Student: The site on this DUF5680 domain-containing protein mixes greasy side chains with amides and charged groups, mostly along helices. How does a binder cover the greasy parts without stranding polar groups that would otherwise bond to water?

The target sequence is: MNHELSAFLCEAKKKTYANQSAKKLNPSREGAVDYEYSHGQMLYHDTYFGGTRFMGEEVVYRNDQTPVWGMNYYGIMLEESLTNEVFNQVLHPALMLVGSDDMLPVRGPREWRIGDYRYEFQVNGQLELFEGEERIFKGDRVVYILKCHGGTIQK

The starting minibinder, 91 residues long, is: NEEFIQRVMGAFMDLMAGIEDKGAQEAFARVQGRMMIYIDNEEYDKAKEYANQVIAEAPEELKPKLEKFRKNFLEALEEHLAEEAAEEAQQ

Structure prediction before any mutation:
Amino acid sequence: MNHELSAFLCEAKKKTYANQSAKKLNPSREGAVDYEYSHGQMLYHDTYFGGTRFMGEEVVYRNDQTPVWGMNYYGIMLEESLTNEVFNQVLHPALMLVGSDDMLPVRGPREWRIGDYRYEFQVNGQLELFEGEERIFKGDRVVYILKCHGGTIQK
Amino acid sequence: NEEFIQRVMGAFMDLMAGIEDKGAQEAFARVQGRMMIYIDNEEYDKAKEYANQVIAEAPEELKPKLEKFRKNFLEALEEHLAEEAAEEAQQ
């Protein structure tokens, strides 16, 4: 696994996730929301669409021109009335733990609990080619699912 | 209310910045989740009390970061409440 890429992803995801240090851009496409983060010779760009059902992609560029890694994702709130509660109280804090355990640093930790909520993330593969699934439970009920996959990009 | 939430989220990001200790990372994520419970319920006095408790119980080396977080949170909250009061007076 590329240690430099892994460390950059942890930093970029934390920075873009809080919305304060990430550079919010004009939409790249109709209906999109775009964020960007750069450090050193790497640039991270996230583009997504939607809210309670959403899809998007993250791409890392080297020297601002060469895409070298990417991830696609699709997420859904299964109980839309819980959207703000799940995002604010569970998902955002869990994703701030990216890189804190031995999971690939593409979402949150393997498991994290707060109140009657449980965040879980499962991933197969390596940073070069992986797939994963993120779930949030309230009690025994699944209230949120996200699926993702990605890997290195090479010309 | 989205602007206030975004400011609070930014304060948490600043709090987490540069923290590499896994135990501290987990503790701060828990603080974030707990604070957002109070904030989403508009229980701002409980959010303040919780922030004070977290600082009082924290290791000394972490207190400066937590105190900065509390200052940023209280400033964002004060401005949020002032804006709500102004909007209500205009109705």

Tutor: We can approach that through a ranked series of mutants, each compared with the parent, meaning the best design so far. All the structures and binding outcomes here are computational estimates, and none has been measured.

Student: What happens with V31F and M36F together, in the binder's second helix?

Tutor: The mutant comes out ahead in the prediction and becomes the parent. Binder F36 rests against target N88 and Q89, as the methionine did, while position 31 makes no lasting target contact before or after. A flat ring may cover those amides better, or F31 may help the binder's own packing, but their contributions cannot be separated.

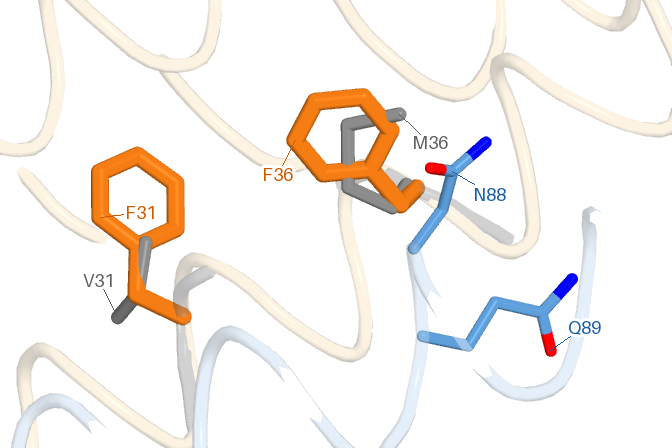
M36F and V31F are shown with target N88 and Q89, with old side chains in gray, new ones in orange and target residues in blue. Throughout, dashed lines are the polar contacts of just the one model drawn; some don't hold up in repeat predictions, and the text doesn't count them.

Student: What about E26R, in the same helix?

Tutor: Predicted affinity is much lower, so E26 stays. The glutamate hydrogen-bonds to target W112, whereas arginine lies against target L97. Binder R30 also gives up its bond to the backbone of target R113 and settles against W112. A carboxylate can accept a hydrogen bond from the tryptophan ring's NH and an arginine side chain cannot, which may explain the cost.

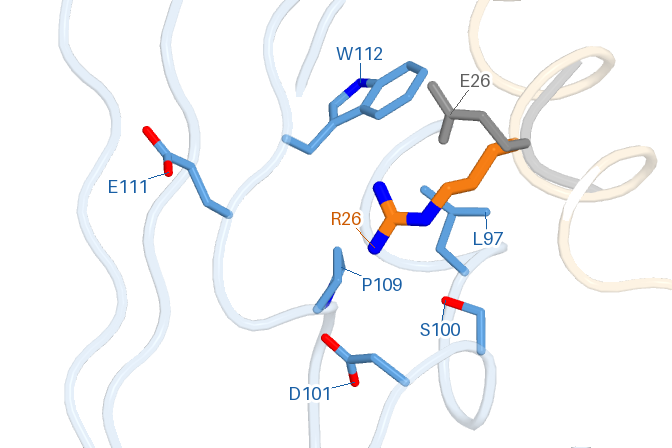
E26R is shown with nearby target residues, including L97, E111 and W112.

Student: And Q25T, next door?

Tutor: It is predicted to bind worse and is dropped. Binder Q25 only grazes target K14, L97 and S100, and threonine just brushes target M96 and L97. Such faint contacts don't explain the loss, though threonine's branched side chain is generally less comfortable in a helix.

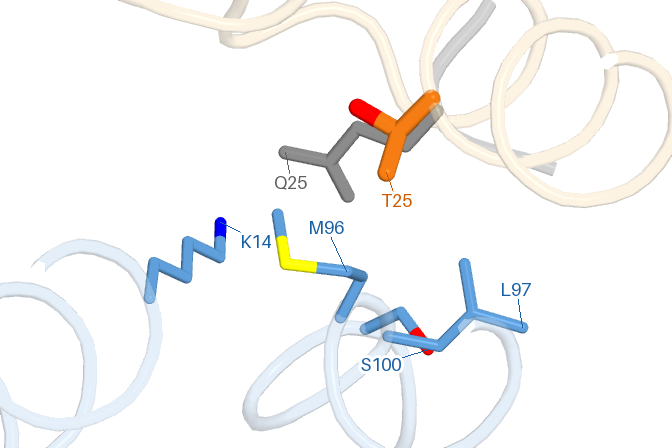
Q25T is shown with target K14, M96, L97 and S100.

Student: How does E26F fare alongside F36W?

Tutor: That pair falls far behind in the prediction. The mutant has no reliably modelled position on the target, so its contacts are unknown. Phenylalanine cannot replace the glutamate's hydrogen bond to target W112, and tryptophan might be too bulky beside target N88 and Q89. Either mutation could be responsible, and neither is kept.

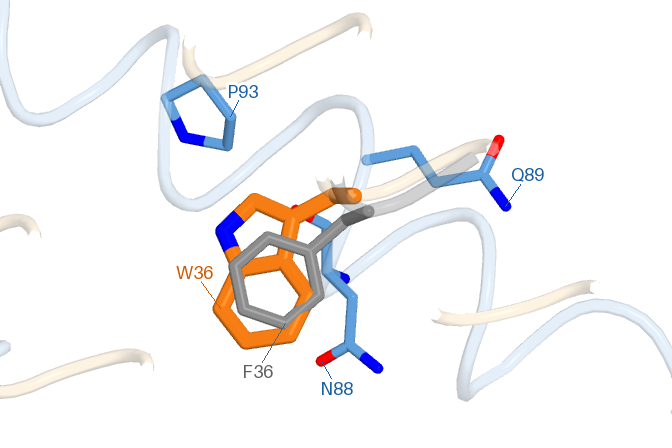
F36W is shown with target N88, Q89 and P93, with the mutant laid onto the parent's pose.

Student: What does I37M do?

Tutor: It brings a predicted gain and is carried forward. Both side chains reach from the second helix to target Q89, so the partner is unchanged. Methionine is unbranched and more flexible, and may fit along the glutamine more easily.

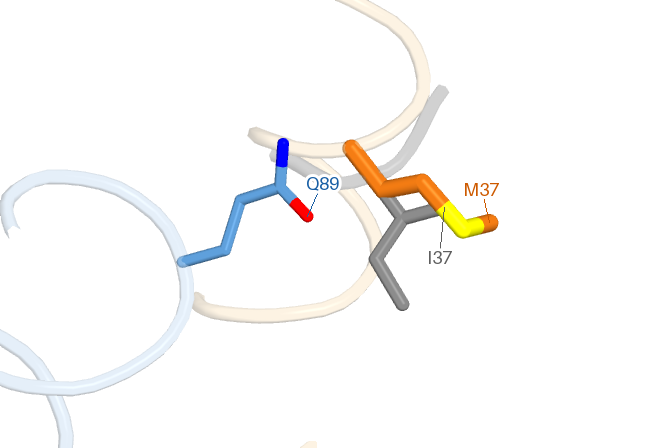
I37M is shown beside target Q89.

Student: Suppose E26I is combined with D40P.

Tutor: The predicted loss is large, and the parent stands. No trustworthy bound arrangement emerges. In the parent, E26 hydrogen-bonds to target W112, and D40, farther along the second helix, bonds to target N88 and Q89. Neither replacement side chain can make those bonds, and proline may also distort the helix.

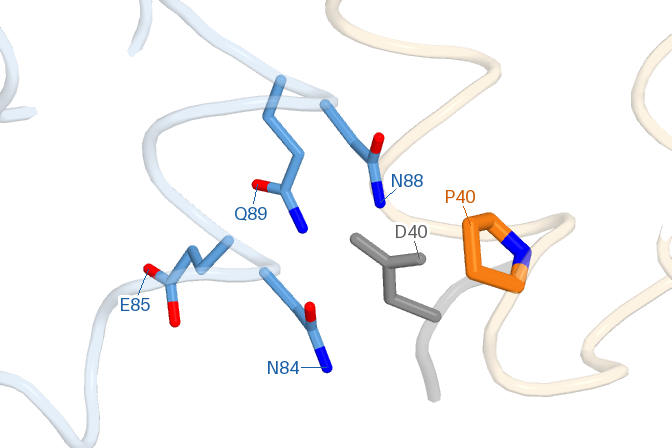
D40P is shown with target N84, E85, N88 and Q89.

Student: How about Q32M with D40L?

Tutor: This mutant is predicted to bind far worse, and where it sits is uncertain. The parent's Q32, in the second helix, lies against target P93, which methionine could plausibly do too. Leucine is shaped roughly like aspartate but lacks the oxygens that bond to target N88 and Q89. That makes D40L the likelier cause, though the pair doesn't establish it.

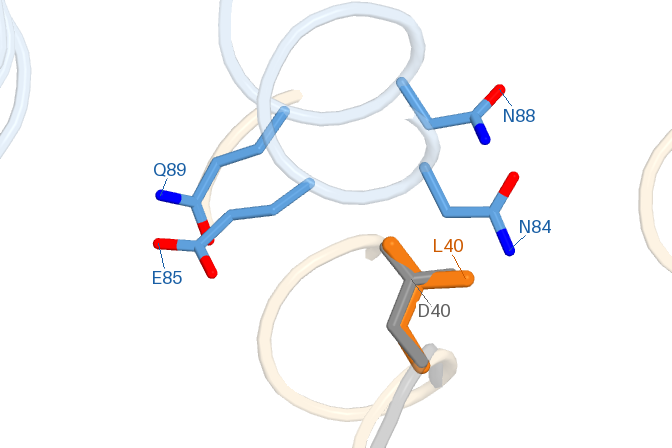
D40L is shown with target N84, E85, N88 and Q89.

Student: What comes of M16F, in the first helix?

Tutor: Predicted affinity is higher, and F16 joins the parent. Like the methionine before it, the ring presses against target M96. Aromatic rings often pair well with methionine's sulfur, and a broader, stiffer side chain probably fills this spot better.

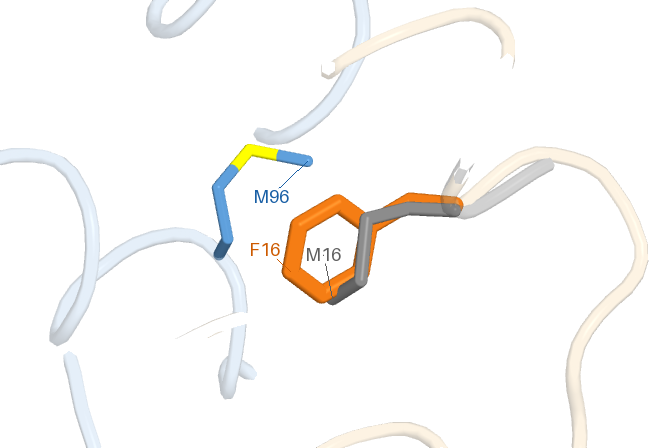
M16F is shown beside target M96.

Student: And D40A on its own?

Tutor: It comes out far behind in the prediction, with no dependable placement on the target. Alanine is small and favors helices, so crowding or a broken helix is unlikely. The simplest inference is that the interface relies on the aspartate's hydrogen bonds to target N88 and Q89. D40 stays.

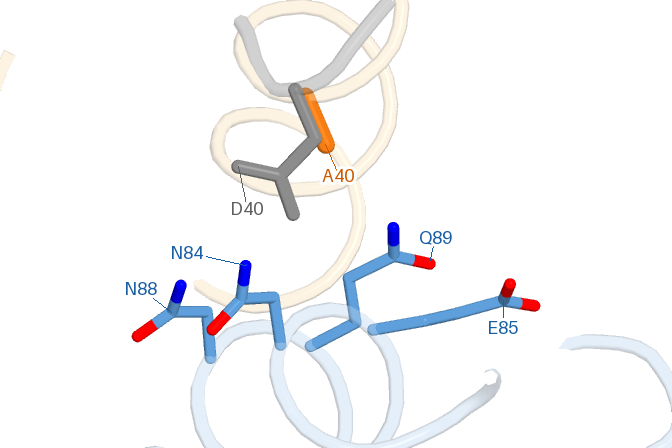
D40A is shown with target N84, E85, N88 and Q89.

Student: Where does F16L land?

Tutor: Far below the parent in predicted affinity. Leucine still touches target M96, but elsewhere binder Q6 loses a hydrogen bond to the backbone of target S21. Being greasy seems insufficient at position 16, where leucine may lack the reach and breadth of the ring.

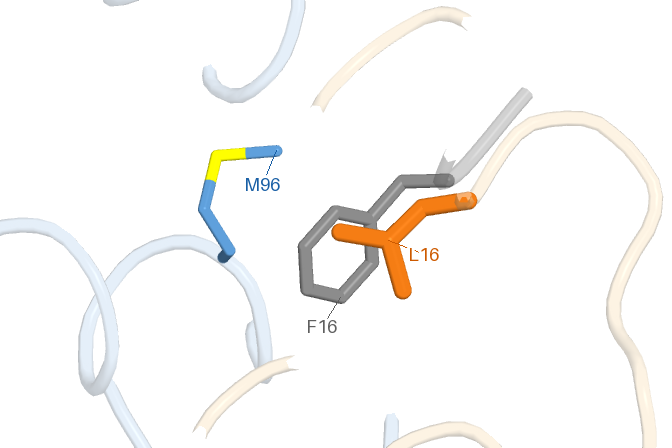
F16L is shown beside target M96.

Student: What if F16S is paired with D40L?

Tutor: There is a large predicted loss, and the bound geometry is unresolved. Serine offers little surface to cover target M96, while leucine removes the group that bonds to target N88 and Q89. Both probably hurt, given the single mutants at these positions, and the parent is retained.

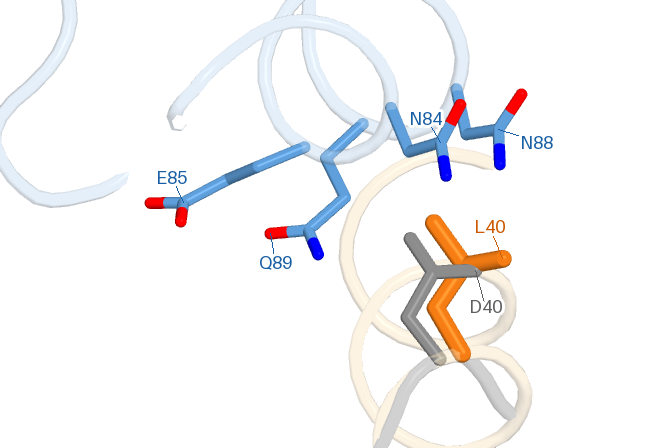
D40L is shown with target N84, E85, N88 and Q89, with the mutant superimposed on the parent's pose.

Student: How does A29V compare, in the second helix?

Tutor: It is predicted to bind much worse, so alanine remains. Both residues nestle against target P93, L97 and W112, but in the mutant, binder Q6 loses its hydrogen bond and packing with target S21. Valine's extra methyl groups may overfill a tight space and nudge the binder out of position.

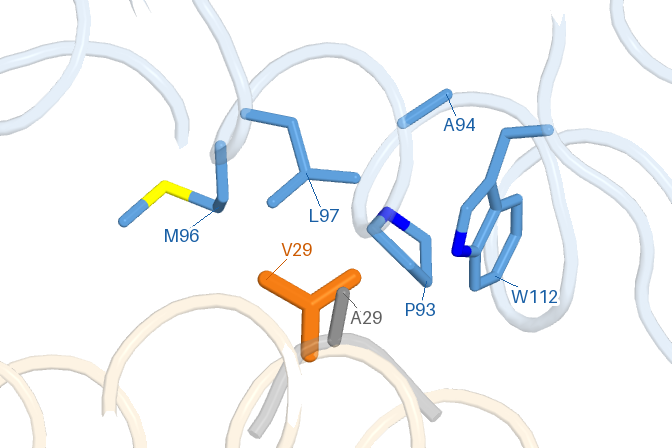
A29V is shown among target residues including P93, L97 and W112.

Student: What about Q6E, in the first helix?

Tutor: Predicted binding is essentially unchanged, and the parent keeps Q6. Glutamine touches target S21 and bonds to its backbone, whereas glutamate finds no consistent partner. That contact therefore looks dispensable, and its disappearance probably doesn't account for the losses with F16L or A29V.

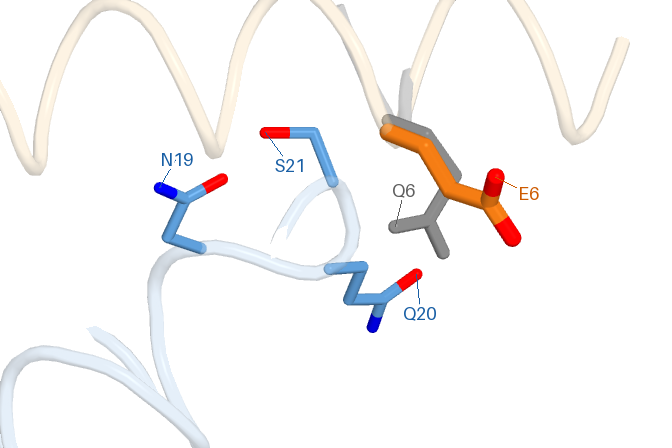
Q6E is shown with target N19, Q20 and S21.

Student: And M9K, a turn along that helix?

Tutor: It comes out about level in the prediction, so M9 stays. Methionine leans on target H92, while lysine hydrogen-bonds to target N88 and H92. The new bonds may just repay the lost packing and the cost of drawing a charge out of water.

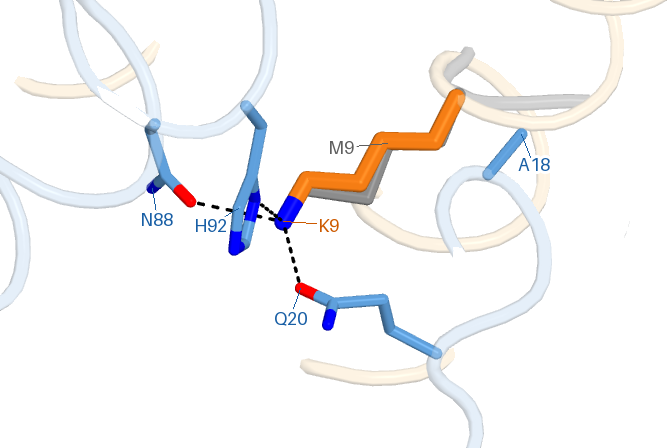
M9K is shown with target A18, Q20, N88 and H92.

Student: What is the result of M13V together with R30Q?

Tutor: The pair is predicted to bind better and gives the new parent. In the first helix, V13 keeps the methionine's contacts with target K15 and A18 and adds M96. In the second, Q30 preserves the bond to the backbone of target R113 and also lies against W112 and I114. Binder Q6 lets go of target S21. The added packing may explain the gain, but neither mutation can be credited alone.

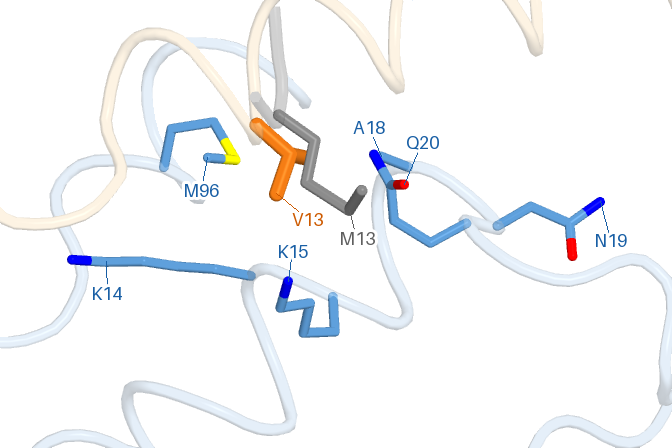
M13V is shown with target residues including K15, A18 and M96.

Student: How do M37Y and D40L do together?

Tutor: Predicted affinity drops sharply, and both are set aside. Tyrosine meets target Q89 as methionine did. L40 also touches Q89, but the aspartate's hydrogen bonds to target N88 and Q89 are gone. This fits the idea that greasy contact cannot replace those bonds, although the bulkier tyrosine may share the blame.

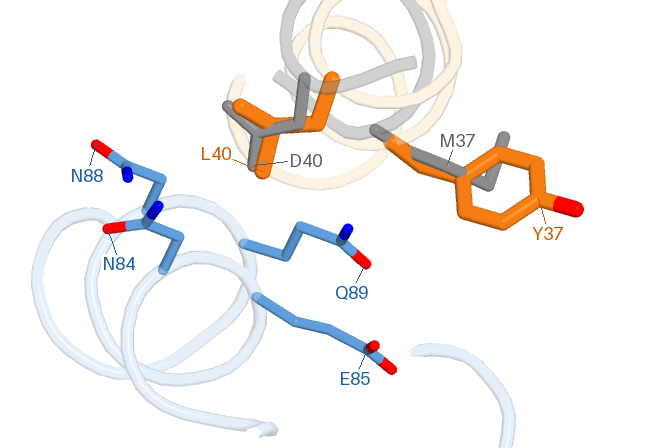
D40L and M37Y are shown with target N84, E85, N88 and Q89.

Student: What does G33M do, in the second helix?

Tutor: It ends up far behind the parent in the prediction. Glycine only skims target Q89, P93 and I114, and methionine makes fuller contact with Q89 and I114. However, binder A29 loses target P93, and binder Q30 loses both target W112 and its bond to the R113 backbone. The added side chain seems to act as a wedge where the helix needs to lie close.

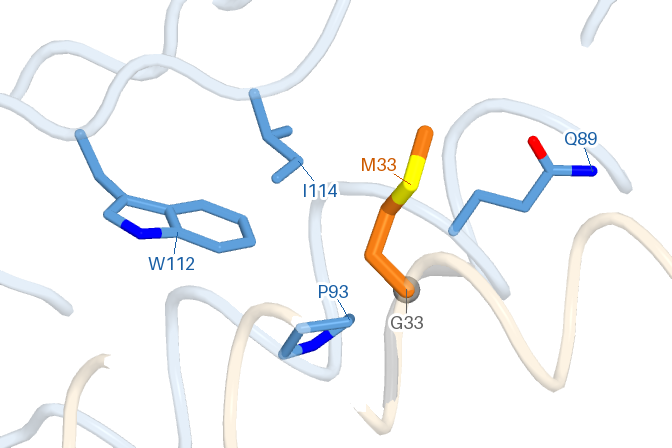
G33M is shown with target Q89, P93, W112 and I114.

Student: Which design is best overall?

Tutor: The one carrying M13V, M16F, R30Q, V31F, M36F and I37M. It is predicted to bind far better than the start, and its interface is modelled with confidence.

Its sequence is: NEEFIQRVMGAFVDLFAGIEDKGAQEAFAQFQGRMFMYIDNEEYDKAKEYANQVIAEAPEELKPKLEKFRKNFLEALEEHLAEEAAEEAQQ

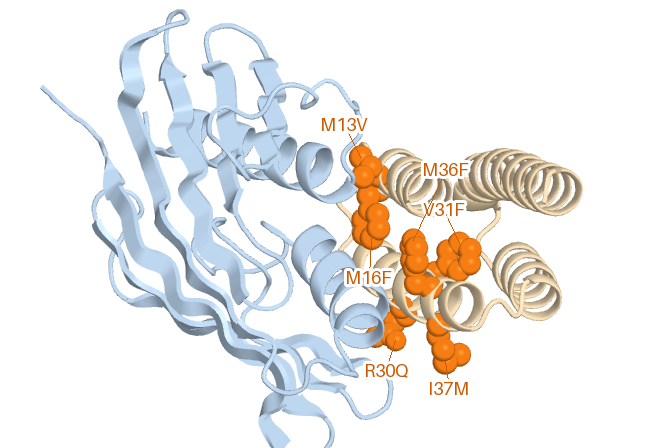
The whole final complex is shown with the target in pale blue, the binder in pale orange and side chains that differ from the start as orange spheres.

Student: So what does this target want from a binder?

Tutor: The predictions favor two helices that pack closely against it, with hydrogen-bond acceptors at either end of the second helix's contact strip. Binder D40 bonds to target N88 and Q89, and binder E26 to target W112. Every mutant replacing either has a large predicted loss, including a single mutant at each position.

Between them, the predictions favor small residues: binder A29 against target P93, L97 and W112, and glycine at 33. Around these, binder Q30 engages target W112, I114 and the R113 backbone, Q32 meets target P93, F36 covers target N88, and a flexible M37 lies along target Q89. On the first helix, the preference is for an aromatic ring at 16 against target M96, with V13 packing nearby, while positions 6 and 9 tolerate the charged replacements tried. Support for V13, Q30, F31 and F36 comes only from paired mutations.

The predictions argue against removing either acidic anchor, adding bulk at 29 or 33, shrinking F16, or putting threonine at 25. They also suggest judging any new contact by what it does to the neighboring ones.